Fitting a minibinder to a fungal homeodomain-like protein

Oily side chains gain from being buried, while charged ones pay for losing their water. The site considered here, on a homeodomain-like domain-containing protein from Rhizophagus irregularis, mixes both kinds on its helices. A binder has to cover aromatic rings and aliphatic patches while finding partners for the polar groups among them.

The target sequence: MARAFSEDLKWRIIYLHHDGYSRIKIARLLHISKCTVDNILQIYVQWGTILRELVKDKVDWYLDKLVGELE

The starting binder, an 88-residue minibinder: MSPREVYERYRRAVEALAERLLRSARRRGDREREERLRRFRRIFERASRELARQAASLSPEQAEFYYNQHAFRVRKLLRALERLGRRQ

Modelled complex:
Amino acid sequence: MARAFSEDLKWRIIYLHHDGYSRIKIARLLHISKCTVDNILQIYVQWGTILRELVKDKVDWYLDKLVGELE
Amino acid sequence: MSPREVYERYRRAVEALAERLLRSARRRGDREREERLRRFRRIFERASRELARQAASLSPEQAEFYYNQHAFRVRKLLRALERLGRRQ
Repeated sequence: MARAFSEDLKWRIIYLHHDGYSRIKIARLLHISKCTVDNILQIYVQWGTILRELVKDKVDWYLDKLVGELE
Repeated sequence: MSPREVYERYRRAVEALAERLLRSARRRGDREREERLRRFRRIFERASRELARQAASLSPEQAEFYYNQHAFRVRKLLRALERLGRRQ
């Protein structure tokens, strides 16, 4: 139960970040400290870096190519 | 909602919109747009299959971040497709 709550909260922080909310606004919306938001987003950025180096496939390239062709 | 569920929701939205736009182009006789949308659908389907294959080779935690990363790229694609539909 505590693990499921923590995972849900983690992804809510990440999704709000992608929607353009500032870290302070995220903290206020979720009733958590800004420090918690900062820590979660720092871990998220680290994972993005790790995956970019670990997974060298063409999926991102195909998707970016498709966006460019539609504009 | 899990990252995989978010990704699948956007993927299905792209498929649905591309099909609607393809039908519209076909009805209007817009052969250039029809062919462009057919090509888009083929490439998107291939990209989707490759994404699923790559995700299956990752640990569950890695796969969650991988789906999340691509969910937002597919959302960008959905927005571009919406813009294409408005230019008609």

Every structure and outcome here is a computed prediction, and none has been measured in a lab. Each variant makes a substitution in the template, the best binder so far. The first template is the starting design, which the model cannot place on the target with confidence.

Problem: How is predicted binding affected by P3L, in the binder's first helix?

Solution: Negatively. Leucine replaces a rigid proline with a flexible, oily side chain. Neither design settles into a reliable pose, so contacts cannot explain the drop.

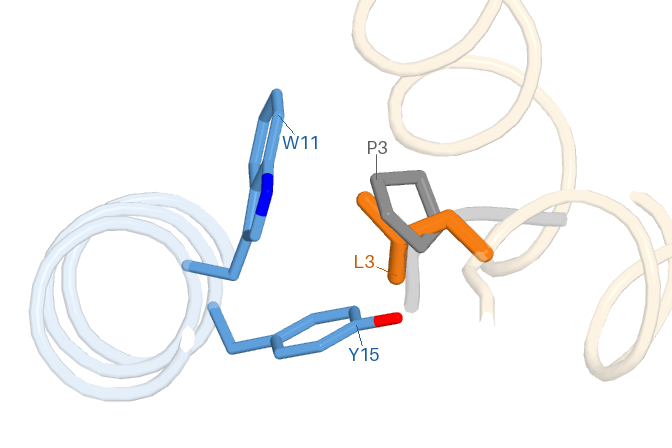
P3L near target Trp11 and Tyr15, with the old side chain gray, the new one orange and target residues blue. Only one of the repeated predictions is pictured each time, with dashes for its possible hydrogen bonds; the text follows the consensus of the predictions, so the two can differ.

Problem: Does R46Y, in the binder's second helix, improve predicted binding, or is it a liability?

Solution: Neither; it's about neutral. Trading a positive charge for an aromatic ring leaves the binder's placement uncertain, and the starting design remains the template.

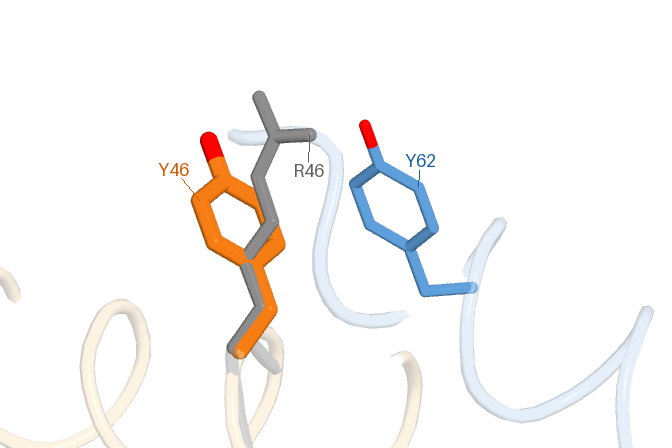
R46Y with target Tyr62.

Problem: Would L84F, near the end of the binder's third helix, be expected to compromise its hold on the target?

Solution: Unlikely; the hold would probably tighten. A credible pose now emerges, with the binder's Phe84 resting against target Leu70. The broader ring may cover that oily side chain better than leucine could. L84F joins the template.

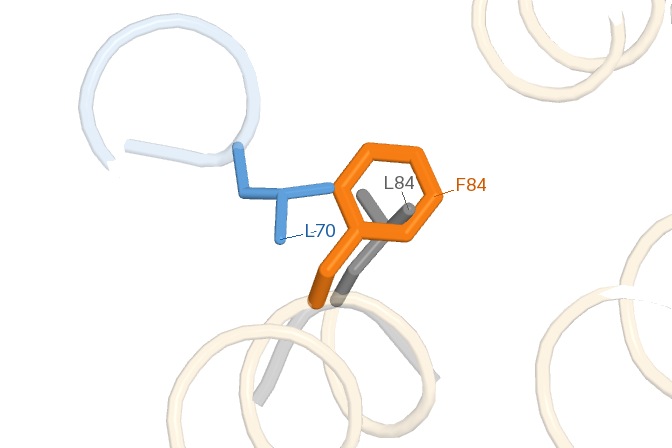
L84F with target Leu70.

Problem: What does N68W, in the binder's third helix, do to predicted binding?

Solution: It weakens it. The binder's Asn68 touches target Trp11 and hydrogen-bonds to Tyr44. Tryptophan spreads across target Lys10, Trp11, Ile14 and Tyr44 but gives up that bond.

Elsewhere, binder Tyr10 gains a hydrogen bond to target Tyr15, and binder Phe72 reaches target Ile14. However, binder Met1 and Val6 lose target Tyr15, and binder Phe65 loses target Trp11. The bulky ring seems to displace its neighbors.

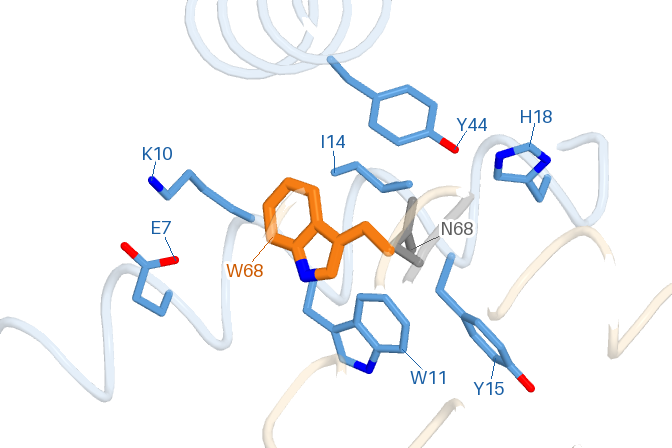
N68W among target Lys10, Trp11, Ile14, Tyr15 and Tyr44.

Problem: Is L81E, in the binder's third helix, a predicted improvement or a liability?

Solution: A serious liability. The binder's Leu81 lies against target Leu70, and with glutamate there the model loses confidence in the pose. Pressing a charge against an oily surface is probably too costly.

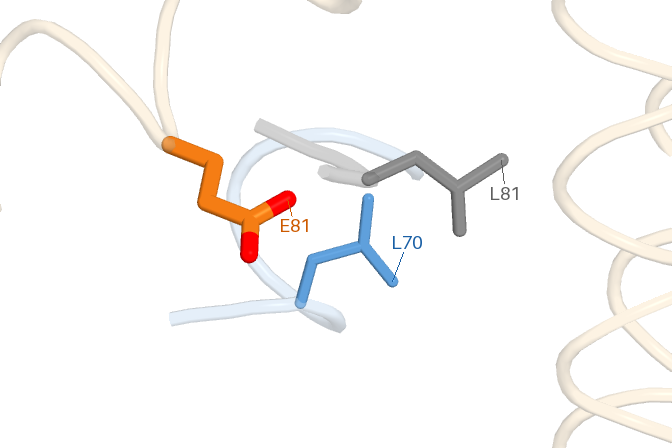
L81E with target Leu70, the variant overlaid on the template's pose.

Problem: Would Q69W, also in the third helix, likely loosen the binder's modelled grip?

Solution: Yes, severely. The binder's Gln69 only grazes target Leu51, which might suggest room to fill, yet tryptophan leaves no dependable pose. The ring may be too large, or the polar amide may matter more than its light contact implies.

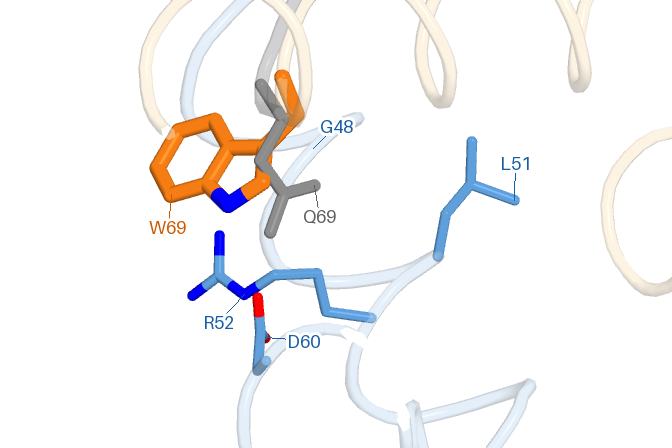
Q69W near target Gly48, Leu51, Arg52 and Asp60.

Problem: How does predicted binding respond to F72I, in the binder's third helix?

Solution: Negatively. The binder's Phe72 sits against target Tyr15 and His18, and isoleucine leaves the docking uncertain. Both side chains are hydrophobic, so a flat ring probably suits these aromatic partners better than a branched chain.

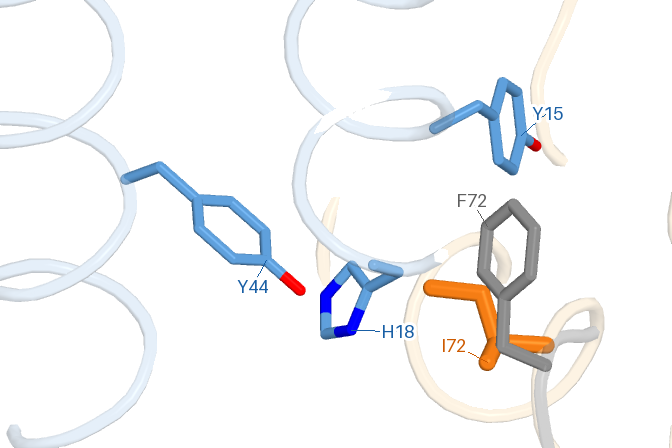
F72I with target Tyr15, His18 and Tyr44.

Problem: Does L81N help predicted binding or hurt it?

Solution: It hurts badly. Asparagine replaces the binder leucine that meets target Leu70, and the pose again becomes unreliable. Since a neutral amide fares poorly too, glutamate's charge cannot be the whole story. This position appears to need a nonpolar side chain.

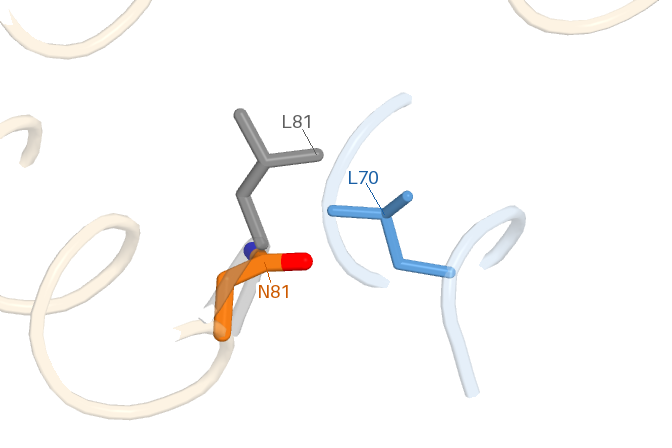
L81N with target Leu70, the variant overlaid on the template's pose.

Problem: Would F65Y, in the binder's third helix, be expected to undermine its hold?

Solution: Unlikely; the hold would probably tighten a great deal. The binder's Phe65 nestles among target Trp11, Tyr44 and Trp47. Tyrosine keeps that packing and adds a hydrogen bond to target Lys10, presumably through its hydroxyl.

Securing a polar partner at the rim of an aromatic cluster plausibly explains the gain, which comes despite a lost salt bridge between binder Arg83 and target Glu71. The template now carries L84F+F65Y.

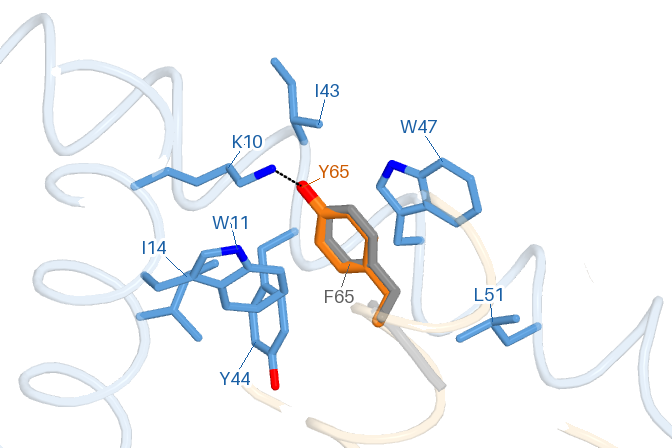
F65Y with target Lys10, Trp11, Tyr44 and Trp47.

Problem: How is predicted binding affected by P3A?

Solution: Very negatively. In this template the binder's Pro3 rests on target Trp11, and with alanine no convincing pose remains. Proline rings often stack well on aromatic faces, and they also stiffen the backbone. Alanine may fall short on both fronts.

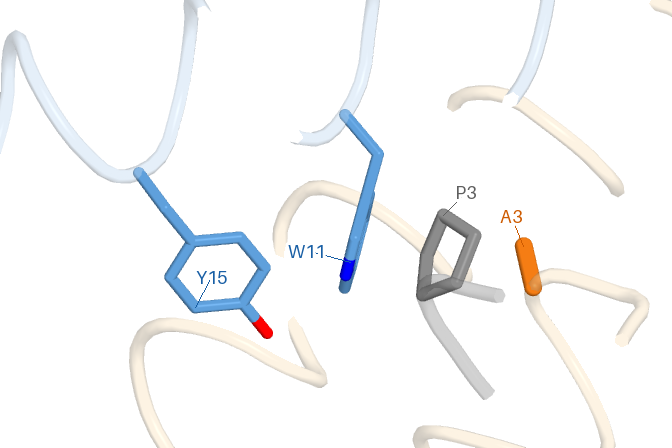
P3A with target Trp11 and Tyr15.

Problem: Does P3R improve modelled binding, or is it a liability?

Solution: It's a major liability. Arginine still touches target Trp11, as proline does, but the backbone of binder Met1 loses its hydrogen bond to target Tyr15. Binder Glu64 also leaves target Trp11.

That shift eases Glu64 away from the like charge of target Glu7, and binder Gln54 picks up target Asp57, but these changes evidently don't compensate. Merely reaching the tryptophan seems insufficient.

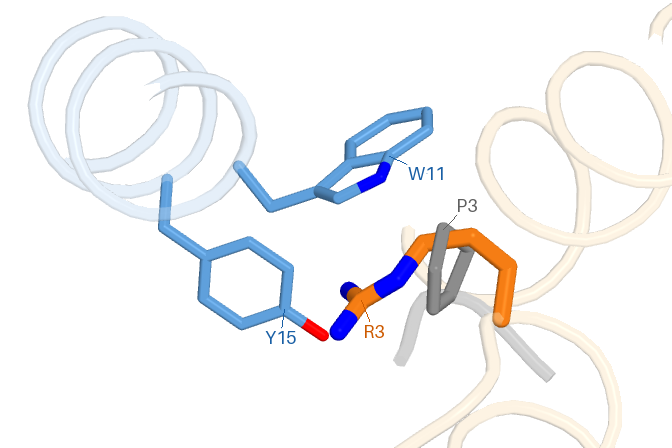
P3R with target Trp11 and Tyr15.

Problem: Would Y65V likely compromise the binder's predicted hold?

Solution: Yes, drastically. Valine keeps target Tyr44 and Trp47 and adds Leu51, but it forfeits the tyrosine's packing on Trp11 and hydrogen bond to Lys10. New contacts from binder Leu58 to target Leu51 and from binder Asn68 to target His18 don't rescue it. Position 65 seems to need a ring's reach, ideally with a polar tip.

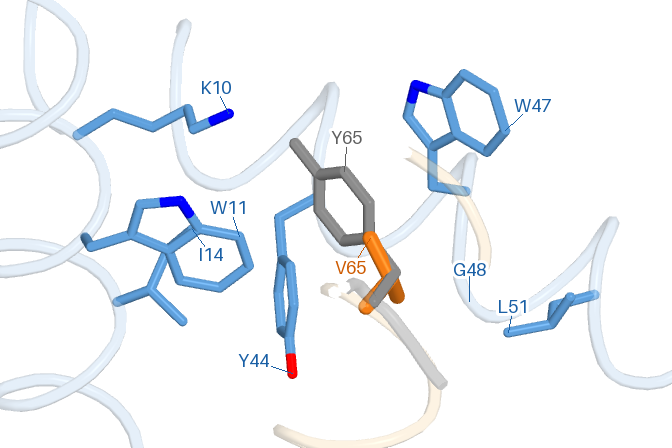
Y65V among target Lys10, Trp11, Tyr44, Trp47 and Leu51.

Problem: What effect does Q69L have on predicted binding?

Solution: A negative one. The binder's Gln69 brushes target Leu51 and Asp60, whereas leucine makes no lasting contact. Next door, binder His70 loses its hydrogen bond to target Asp60. With tryptophan also unfavorable, the inference is that this spot near an acidic group prefers something polar.

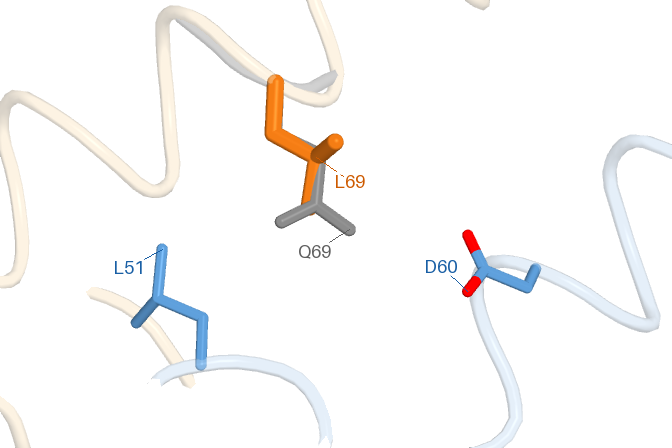
Q69L with target Leu51 and Asp60.

Problem: Is N68V an asset to predicted binding, or a liability?

Solution: A large asset. The binder's Asn68 touches target Trp11 and hydrogen-bonds to Tyr44. Valine drops the bond and packs against target Trp11, Tyr15 and Tyr44 together. A compact hydrophobe apparently fits among these rings without the crowding that tryptophan seems to cause. The template becomes L84F+F65Y+N68V.

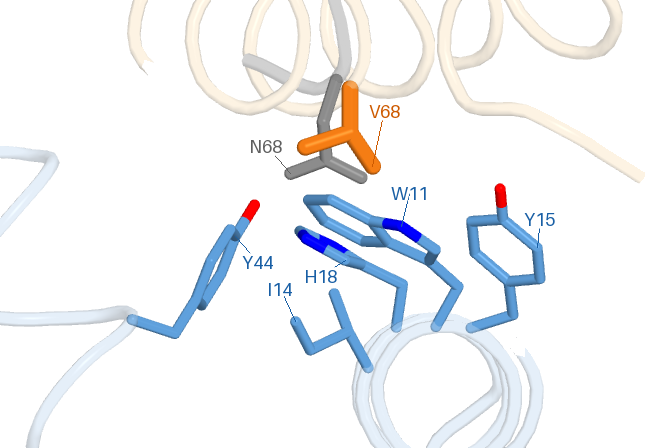
N68V among target Trp11, Tyr15 and Tyr44.

Problem: Would P3A be expected to weaken the hold of this updated template?

Solution: Yes, greatly. A pose survives this time, showing that alanine lacks proline's steady contact with target Trp11 and that binder Met1 loses its backbone bond to target Tyr15. Binder Gln69 gains a hydrogen bond to the backbone of target Tyr44, and binder Arg75 leans on target His18, but neither seems to replace the lost anchoring.

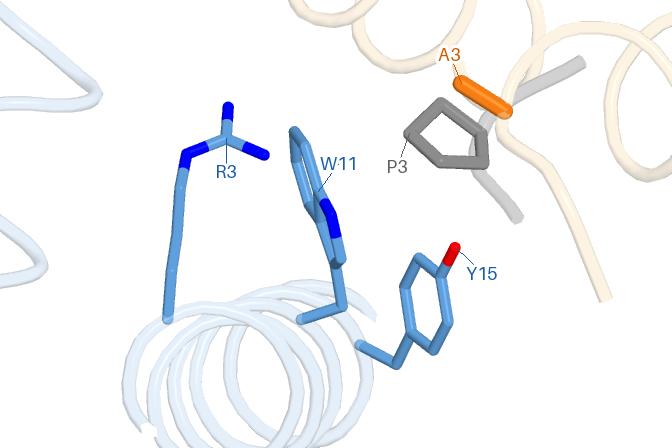
P3A with target Arg3, Trp11 and Tyr15.

Problem: How is predicted binding affected by F72V?

Solution: Negatively. The binder's Phe72 spans target Tyr15 and His18, while valine reaches only His18. Binder Met1 also loses its hydrogen bond to target Tyr15, and binder Arg75 loses its bond to the backbone of target His18. As with isoleucine, a branched side chain appears to be a poor stand-in for the ring.

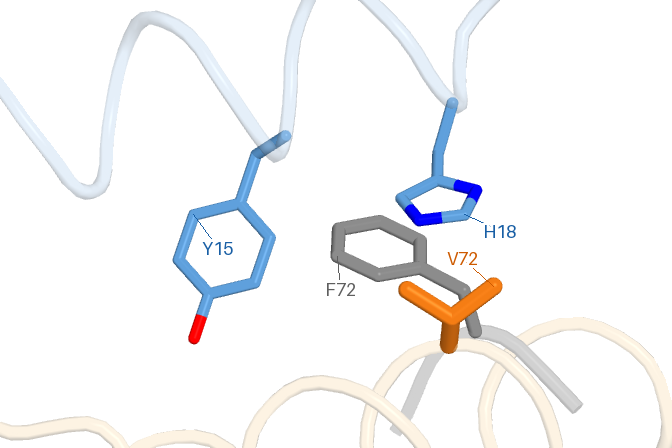
F72V with target Tyr15 and His18.

Problem: Does V68Y improve predicted binding, or is it a liability?

Solution: It's a heavy liability. Tyrosine retains the valine's contacts with target Trp11 and Tyr15, trades Tyr44 for Ile14, and hydrogen-bonds to the backbone of Trp11. Binder Tyr10 and Gln69 gain hydrogen bonds to target Tyr15 and the Tyr44 backbone, respectively.

But binder Met1 and Val6 let go of target Tyr15, just as they do with tryptophan at position 68, and binder His70 leaves target Val59. A large ring here probably pries the surrounding interface out of place.

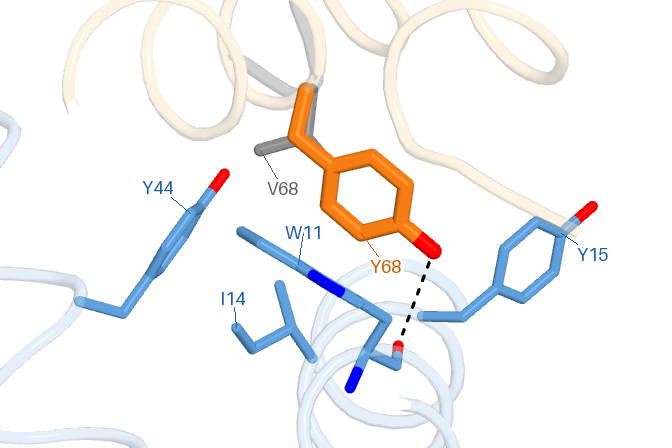
V68Y among target Trp11, Ile14, Tyr15 and Tyr44.

Problem: Would Q62W, early in the binder's third helix, likely compromise its modelled hold?

Solution: Yes, it probably would. The binder's Gln62 lies along target Trp47 and Leu54. Tryptophan keeps Trp47 and exchanges Leu54 for Ile50 and Leu51, while binder Tyr66 also meets target Leu51. These pairings look chemically reasonable, so the contacts don't account for the decline.

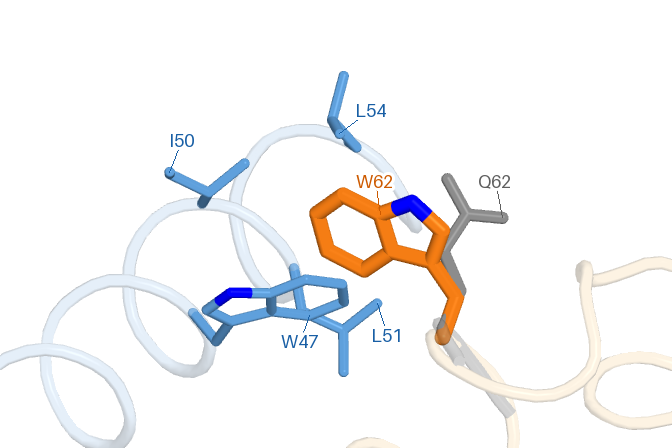
Q62W with target Trp47, Ile50, Leu51 and Leu54.

Problem: What happens to predicted binding with P3K?

Solution: It falls sharply. Lysine preserves the proline's contact with target Trp11, but binder Met1 and Val6 both lose target Tyr15, even as binder Leu58, Gln62 and Tyr66 gain target Leu51. Leucine, alanine, arginine and lysine all rank below proline, suggesting that its rigid ring sets the shape of the binder's N-terminus.

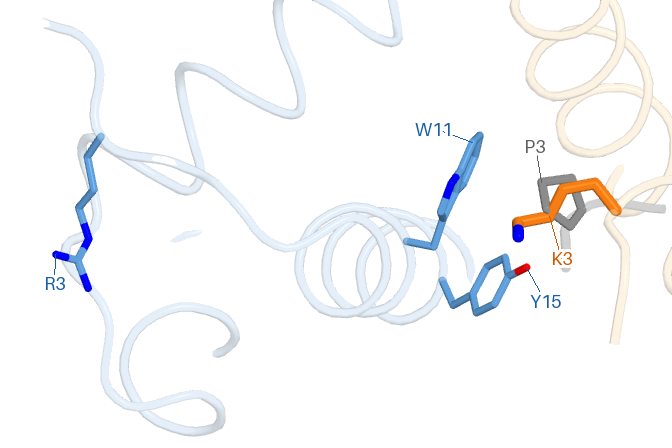
P3K with target Arg3, Trp11 and Tyr15.

The best design overall is L84F+F65Y+N68V. It has a confidently modelled interface and is predicted to bind far better than the start.

Its sequence: MSPREVYERYRRAVEALAERLLRSARRRGDREREERLRRFRRIFERASRELARQAASLSPEQAEYYYVQHAFRVRKLLRALERFGRRQ

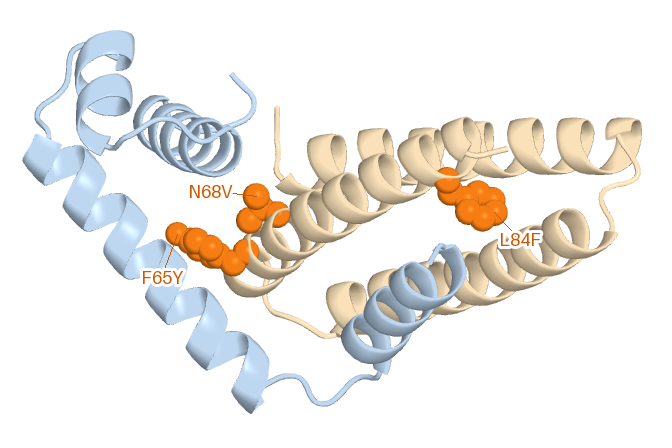
The final complex, with the target pale blue, the binder pale orange and the side chains that differ from the start as orange spheres.

What does this target want from a binder? The predictions favor a close fit to its aromatic cluster of Trp11, Tyr15, Tyr44 and Trp47. On the binder, that means tyrosine at 65, which also bonds to target Lys10, a small hydrophobe such as valine at 68, and an aromatic ring at 72 across target Tyr15 and His18. Proline at 3 covers target Trp11 and appears to hold the N-terminal backbone against Tyr15.

At the other end of the interface, the predictions favor nonpolar cover for target Leu70 from binder Leu81 and Phe84. In between, binder Arg73 forms modelled salt bridges with target Asp60 and Asp64, and binder Phe40, Phe44 and Leu77 meet target Leu66, although no variant tests those positions.

The predictions argue against replacing the binder's Pro3, putting polar side chains at 81, large rings at 68 or branched aliphatic residues at 65 and 72, and swapping the glutamines at 62 and 69 for the hydrophobes tried. Throughout, they favor side chains that fit without dislodging their neighbors' contacts.